# Varying a minibinder against the RuvC nuclease

The target, crossover junction endodeoxyribonuclease RuvC from Salinispora arenicola: MRVLGIDPGLTRCGVGVVEGVPGRPCTLIAYHVVRTDPDDELPLRLLHLDRSLTALVAEHRPDGVAVERVFSQHNVRTVMGTAQASGVAVLAGARAGIPVQTYTPSEVKAAVTGSGQADKAQMTAMVTRLLRLSEPPRPADAADALALAICHVWRGGTRSRLAAAADRARRGGGR

The starting design, an 85-residue minibinder: MMTEEEERLDEELERIAEKILDIVNNLPEFNVAYFFLQEDEVEEAERILEKVLKKVDEEKAERARKLWKRMVRIARELNRLKARR

The site on RuvC included a loop from P22 to P25, the stretch from A110 to G114, a helix bearing M126, R129 and L130 with R132 just beyond, and a largely helical region from W154 onward. It mixed nonpolar surface and exposed backbone with many arginines. The binder faced it mainly with its first two helices.

None of these binders was made or assayed, and all structures and effects on binding are predictions. Each variant was built on and compared with the reference, the best design up to that point. Mutations always refer to binder residues.

1. R15E+V32F+E41D changed the starting design at R15, which had no lasting contact, V32, which rested on target V112 and T113, and E41, which formed a salt bridge with target R129. The variant ranked far lower and could not be placed reliably on the target. Phenylalanine may have been too bulky, or aspartate too short, but neither was tried alone.

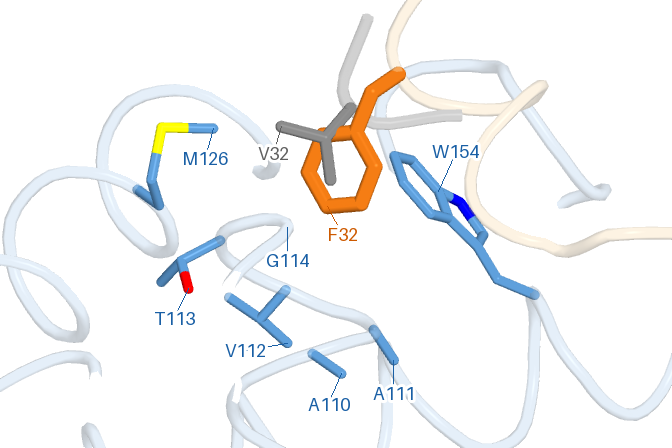
V32F, with the old side chain in gray, the new one in orange, and target residues including V112, T113 and W154 in blue. Dashes in these pictures mark polar contacts in a single prediction; the description keeps to bonds found in a majority of the models.

2. E14Y+E39Y+E41W put aromatic rings in place of glutamates that paired with target R24, R132 and R129, respectively. This was computed to be strongly unfavorable. No dependable binding arrangement emerged, plausibly because so much negative charge was withdrawn at once from an arginine-rich site.

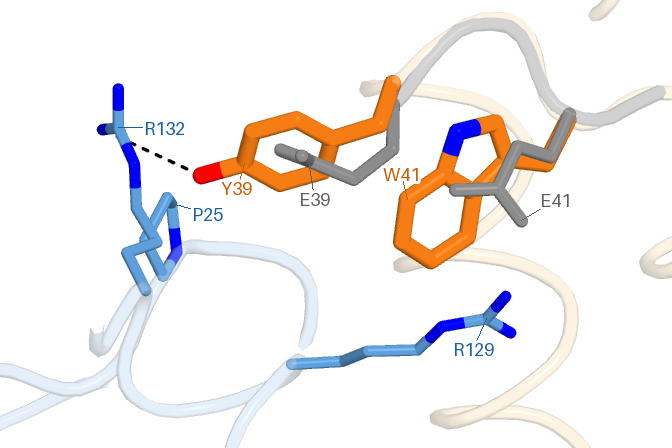
E39Y and E41W with target P25, R129 and R132, the old binder overlaid on the new pose.

3. L21A+E29Q+V32Q altered L21, which grazed target P22, E29, which lay against target A110 and G114, and V32, which sat on target V112 and T113. The set was predicted to be neutral. A21 made no lasting contact, Q29 stayed on target G114, and Q32 hydrogen-bonded to the backbone of target V112. That bond may have offset the cost of bringing a polar group into the interface.

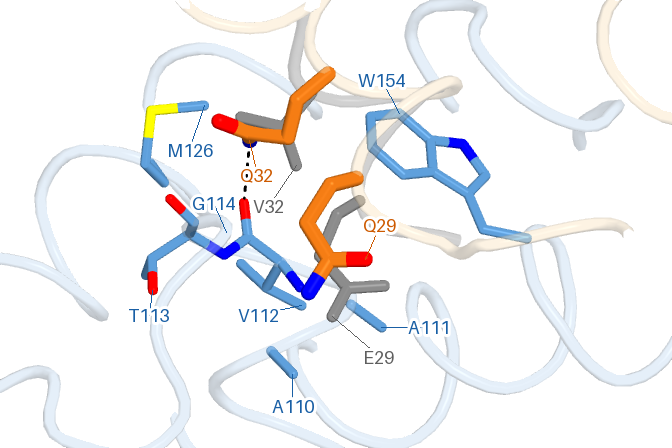
V32Q and E29Q beside the target stretch from A110 to G114.

4. N31L+V32T+F36W reworked the second helix, where N31 bonded to the backbone of target G23 and leaned on target W154, V32 met target V112 and T113, and F36 touched target M126. It was expected to hurt, and its placement was uncertain. Leucine cannot make asparagine's side-chain hydrogen bond, which is one possible cause among the three changes.

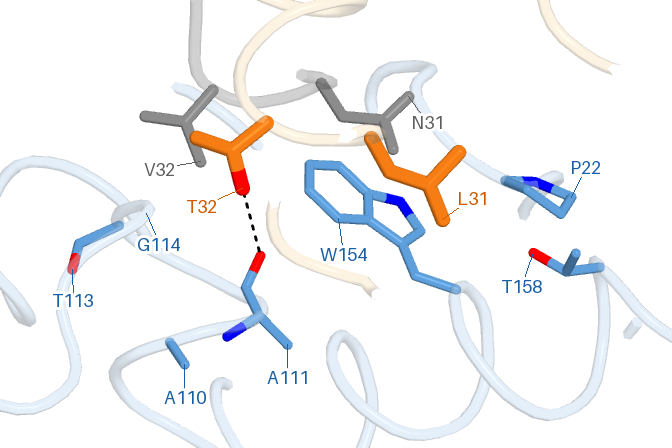
V32T and N31L with target residues including P22, T113 and W154.

5. Y34S+E39Y+I48H replaced Y34, which lay on target G23, E39, which paired with target R132, and I48, which skimmed target T113. The ranking hardly moved. S34 hydrogen-bonded to the backbone of target G23, Y39 rested against target P25 and R132, and H48 remained peripheral. These contacts may have compensated for the salt bridges lost at binder positions 39 and 14.

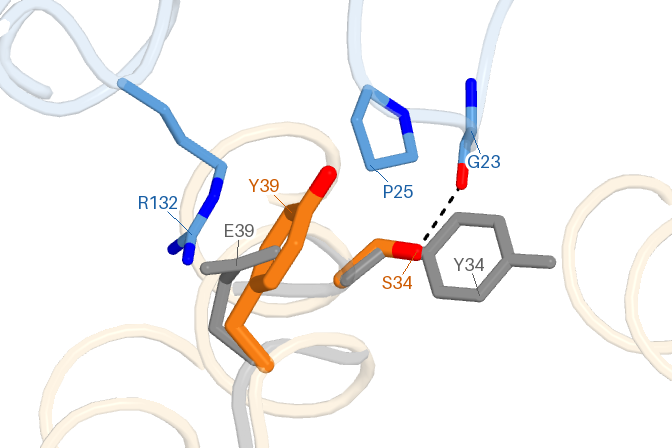
E39Y and Y34S with target G23, P25 and R132, the old binder overlaid on the new pose.

6. V32L lengthened the side chain resting on target V112 and T113. It was predicted to boost binding, and this variant became the reference. L32 kept both contacts and also reached target W154, while binder N26 gained a hydrogen bond to target T158. The extra reach probably let leucine cover more nonpolar surface.

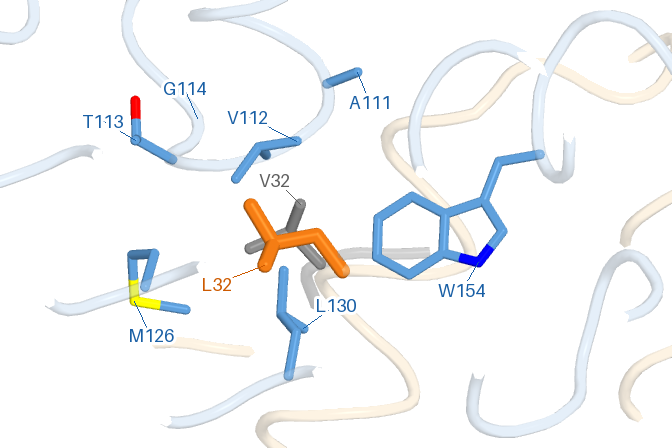
V32L among target residues including V112, T113 and W154.

7. L21F+E29V+L32S changed L21, then against target P22, E29, against target A110, and L32, against target V112, T113 and W154. Predicted binding was essentially unchanged. The binder shifted, with F21 meeting target R161, V29 meeting target A111 and G114, and S32 bonding to the backbone of target V112 while still touching W154. A backbone hydrogen bond again seemed to make a polar residue acceptable at position 32.

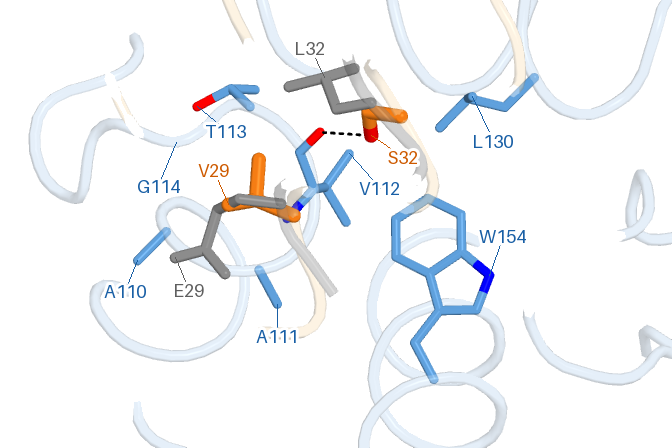
L32S and E29V with target residues including A111, V112, G114 and W154.

8. P28A+Y34H+F36D replaced three ring-bearing residues: P28 on target A111, W154 and R155, Y34 on target G23, and F36 on target M126. The combination was predicted to be highly deleterious, with no trustworthy pose. Lost nonpolar contact and a charge introduced beside methionine could both have contributed.

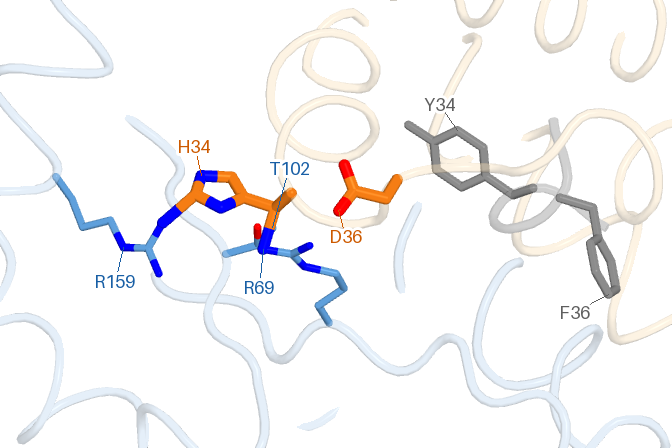
Y34H and F36D with target R69, T102 and R159, the old binder overlaid on the new pose.

9. F35D exchanged the ring lying against target R129 and L130 for a short acid. This single mutation was predicted to diminish binding sharply, and the binder's position became uncertain. Even with an arginine nearby, the spot apparently called for a large nonpolar group to cover the leucine and the arginine's hydrocarbon stem.

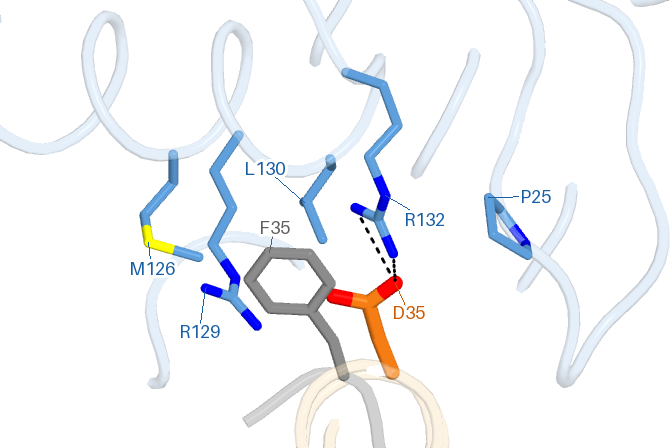
F35D with target P25, M126, R129, L130 and R132.

10. E14D+N31V+F35L affected E14, the partner of target R24, N31, which touched target P22 and W154 and bonded to the G23 backbone, and F35, on target R129 and L130. It ranked far below the reference and gave no reliable complex. A shorter acid, a missing amide and a missing ring were all plausible causes, and their effects could not be separated.

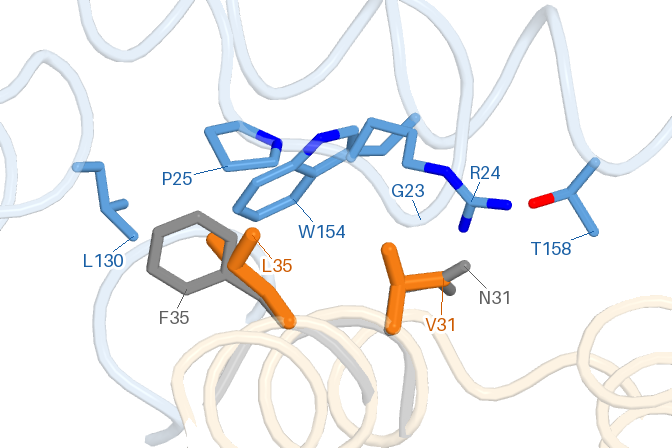
F35L and N31V with target residues including G23, L130 and W154, the old binder overlaid on the new pose.

11. Y34G removed the side chain covering target G23. The change was computed to be unfavorable. G34 only brushed that residue, binder E14 switched from target R24 to R161, and binder N26 lost its bond to target T158. Glycine probably gave up useful surface, and its flexibility may also have loosened the helix.

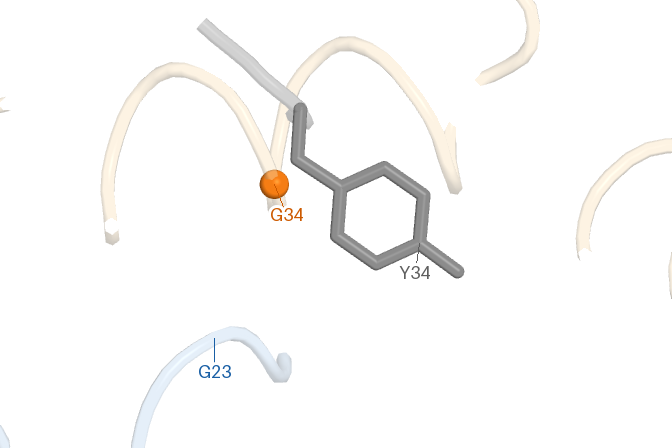
Y34G beside target G23.

12. E18L replaced a first-helix glutamate that had paired with target R161 at the start but had no stable partner in the reference. It was predicted to be beneficial and joined V32L in the new reference. L18 made only glancing contact with target P22, so the contacts did not explain the gain.

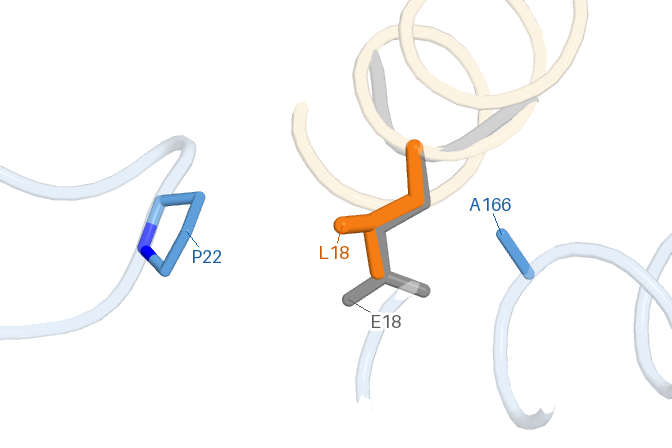
E18L with target P22 and A166, the old binder overlaid on the new pose.

13. E29F put an aromatic ring where glutamate lay against target A110 and A111. It was expected to hurt badly, and no convincing pose was found. Glutamine and valine had been tolerated here in combinations, so the ring's bulk was a likelier cause than the loss of charge.

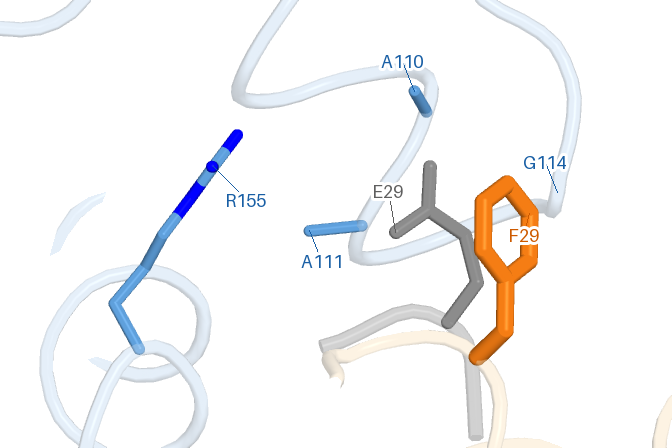
E29F with target A110, A111, G114 and R155.

14. E7R+L21S+L32V changed E7, which had no lasting contact, L21, which grazed target P22, and L32, which met target V112, T113 and W154. The variant ranked level with the reference and was not kept. R7 found no partner, V32 sat on target T113 and G114, and both S21 and binder L18 reached target L162. Gains along the first helix may have balanced the smaller side chain at position 32.

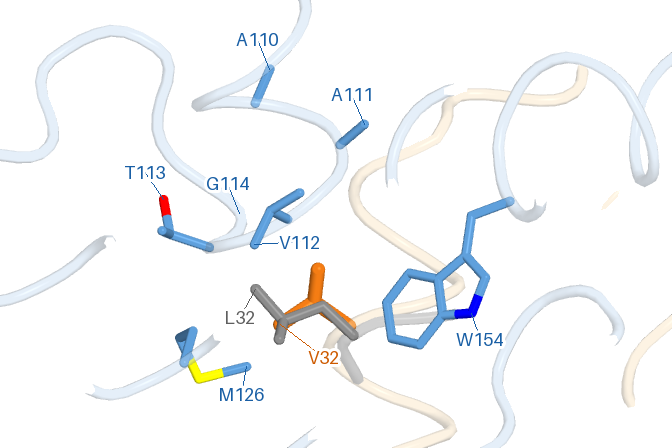
L32V with target residues including T113, G114 and W154.

15. L21S+N26D+L32V paired the same changes at L21 and L32 with one at N26, a loop residue in faint contact with target W154. This variant ranked higher and became the reference. In a shifted pose, D26 nestled against target G157 and T158, hydrogen-bonding to both the backbone and side chain of T158. S21 touched the target only lightly, V32 met target T113, G114 and W154, and binder L18 settled on target T158 and L162. Comparison with variant 14 pointed to aspartate, a good hydrogen-bond acceptor, although that variant also carried E7R.

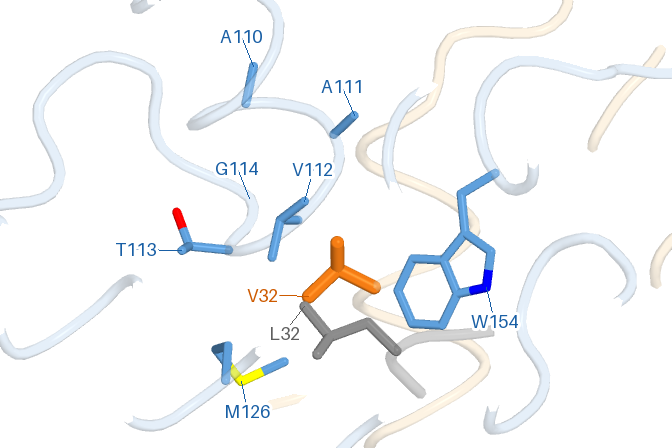
L32V beside the target's A110 to G114 stretch, M126 and W154.

16. L18Q+E39Q+E41I replaced L18, which lay across target T158, R161 and L162, along with E39, paired with target R129 and R132, and E41, paired with target R129. The result was computed to be very unfavorable. Q18 bonded to the backbone of target R161, but Q39 and I41 scarcely reached the target, and binder D26 lost its backbone bond to target T158. Giving up salt bridges and nonpolar contact together probably outweighed the new bond.

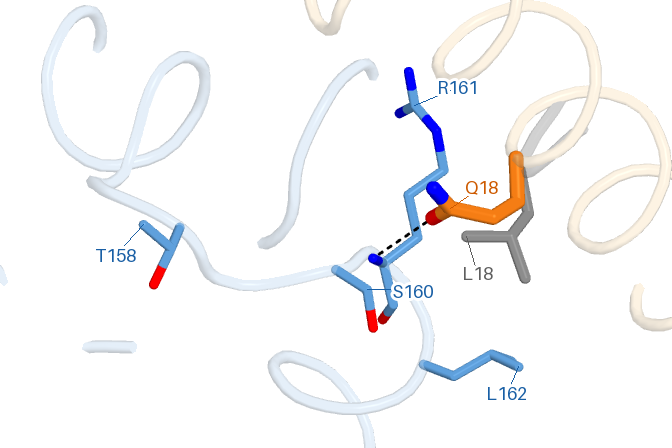
L18Q with target T158, S160, R161 and L162.

17. L18E+D26N+Y34F reverted L18, on target T158, R161 and L162, and D26, on target G157 and T158, and removed the hydroxyl from Y34, which touched target G23 and bonded to R24. Together they were predicted to diminish binding. E18 retained only target L162, N26 bonded to the side chain of target T158 but not its backbone, and F34 lay on target G23 and R24 without a hydrogen bond. These separate losses may have added up.

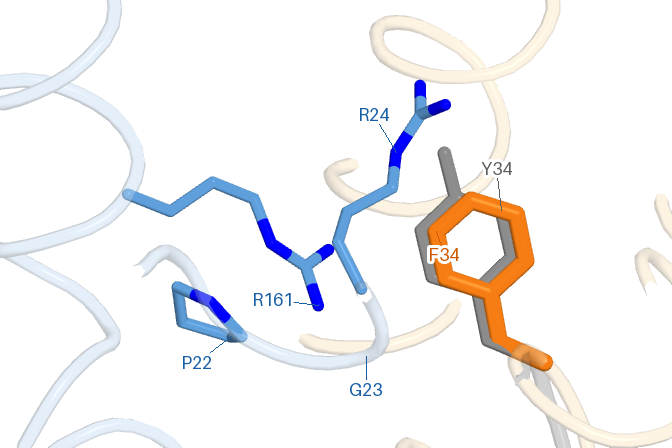
Y34F with target P22, G23, R24 and R161.

18. D26T+N31M+F36E altered D26, bonded to target T158, N31, now bonded to target R161 and the W154 backbone, and F36, resting on target M126. It ranked much lower, with no credible placement. Every variant that replaced N31 or F36 had fared poorly, suggesting that their contacts mattered, though neither residue was changed alone.

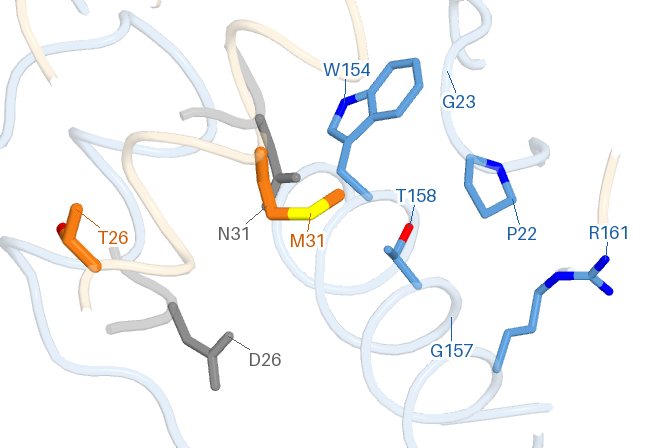
N31M and D26T with target residues including G23, W154, T158 and R161.

19. D26L swapped the acid that touched target G157 and bonded to target T158 for a nonpolar side chain of similar shape. The mutation was predicted to be deleterious. L26 moved onto target R159 and L162, and binder L18 lost touch with target T158. Nonpolar contact apparently could not replace the aspartate's hydrogen bonds.

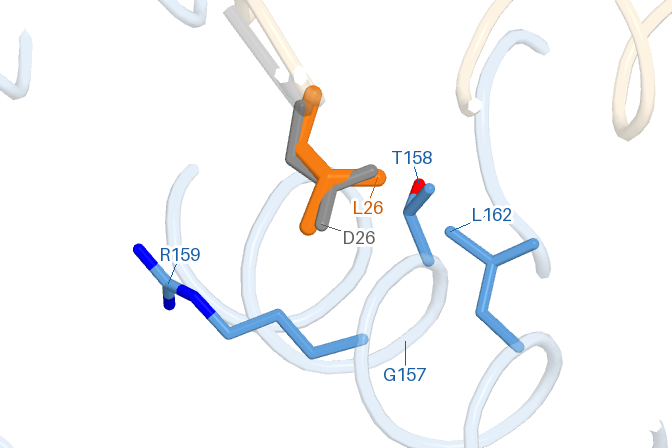
D26L with target G157, T158, R159 and L162.

The best design overall was variant 15, which differed from the start by E18L+L21S+N26D, position 32 having returned to valine. It ranked far higher than the starting design, and its interface was predicted with moderate confidence.

Its sequence: MMTEEEERLDEELERIALKISDIVNDLPEFNVAYFFLQEDEVEEAERILEKVLKKVDEEKAERARKLWKRMVRIARELNRLKARR

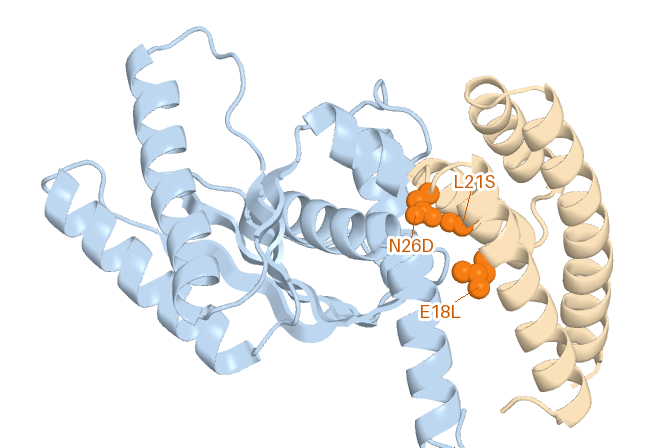
The final complex, with the target in pale blue, the binder in pale orange and the side chains that differ from the start as orange spheres.

The predictions favor a binder whose second helix supplies a nonpolar center. The clearest case was F35, which in the final model covered target P25, M126, R129, L130 and W154. They also favor keeping P28 against target A111 and R155, F36 against target M126, and the hydrogen-bonding amide of N31 near target W154, although the evidence for these came only from combined mutations. Position 32 suited valine or leucine and, in combinations, tolerated polar residues that bonded to the backbone of target V112. Position 34 suited a side chain able to touch and hydrogen-bond to the target's G23 and R24 loop, as tyrosine and serine did.

Around that center, the predictions favor aspartate at position 26 to accept hydrogen bonds from target T158, and leucine at position 18 to lie along target T158, R161 and L162. They also favor an acidic rim, with binder D10 and E14 facing target R24, and binder E39 and E41 facing the target's R129 and R132 patch. They argue against aspartate at position 35, glycine at 34, leucine at 26, a bulky ring at 29 and possibly at 32, and removing the acids at 39 and 41 together.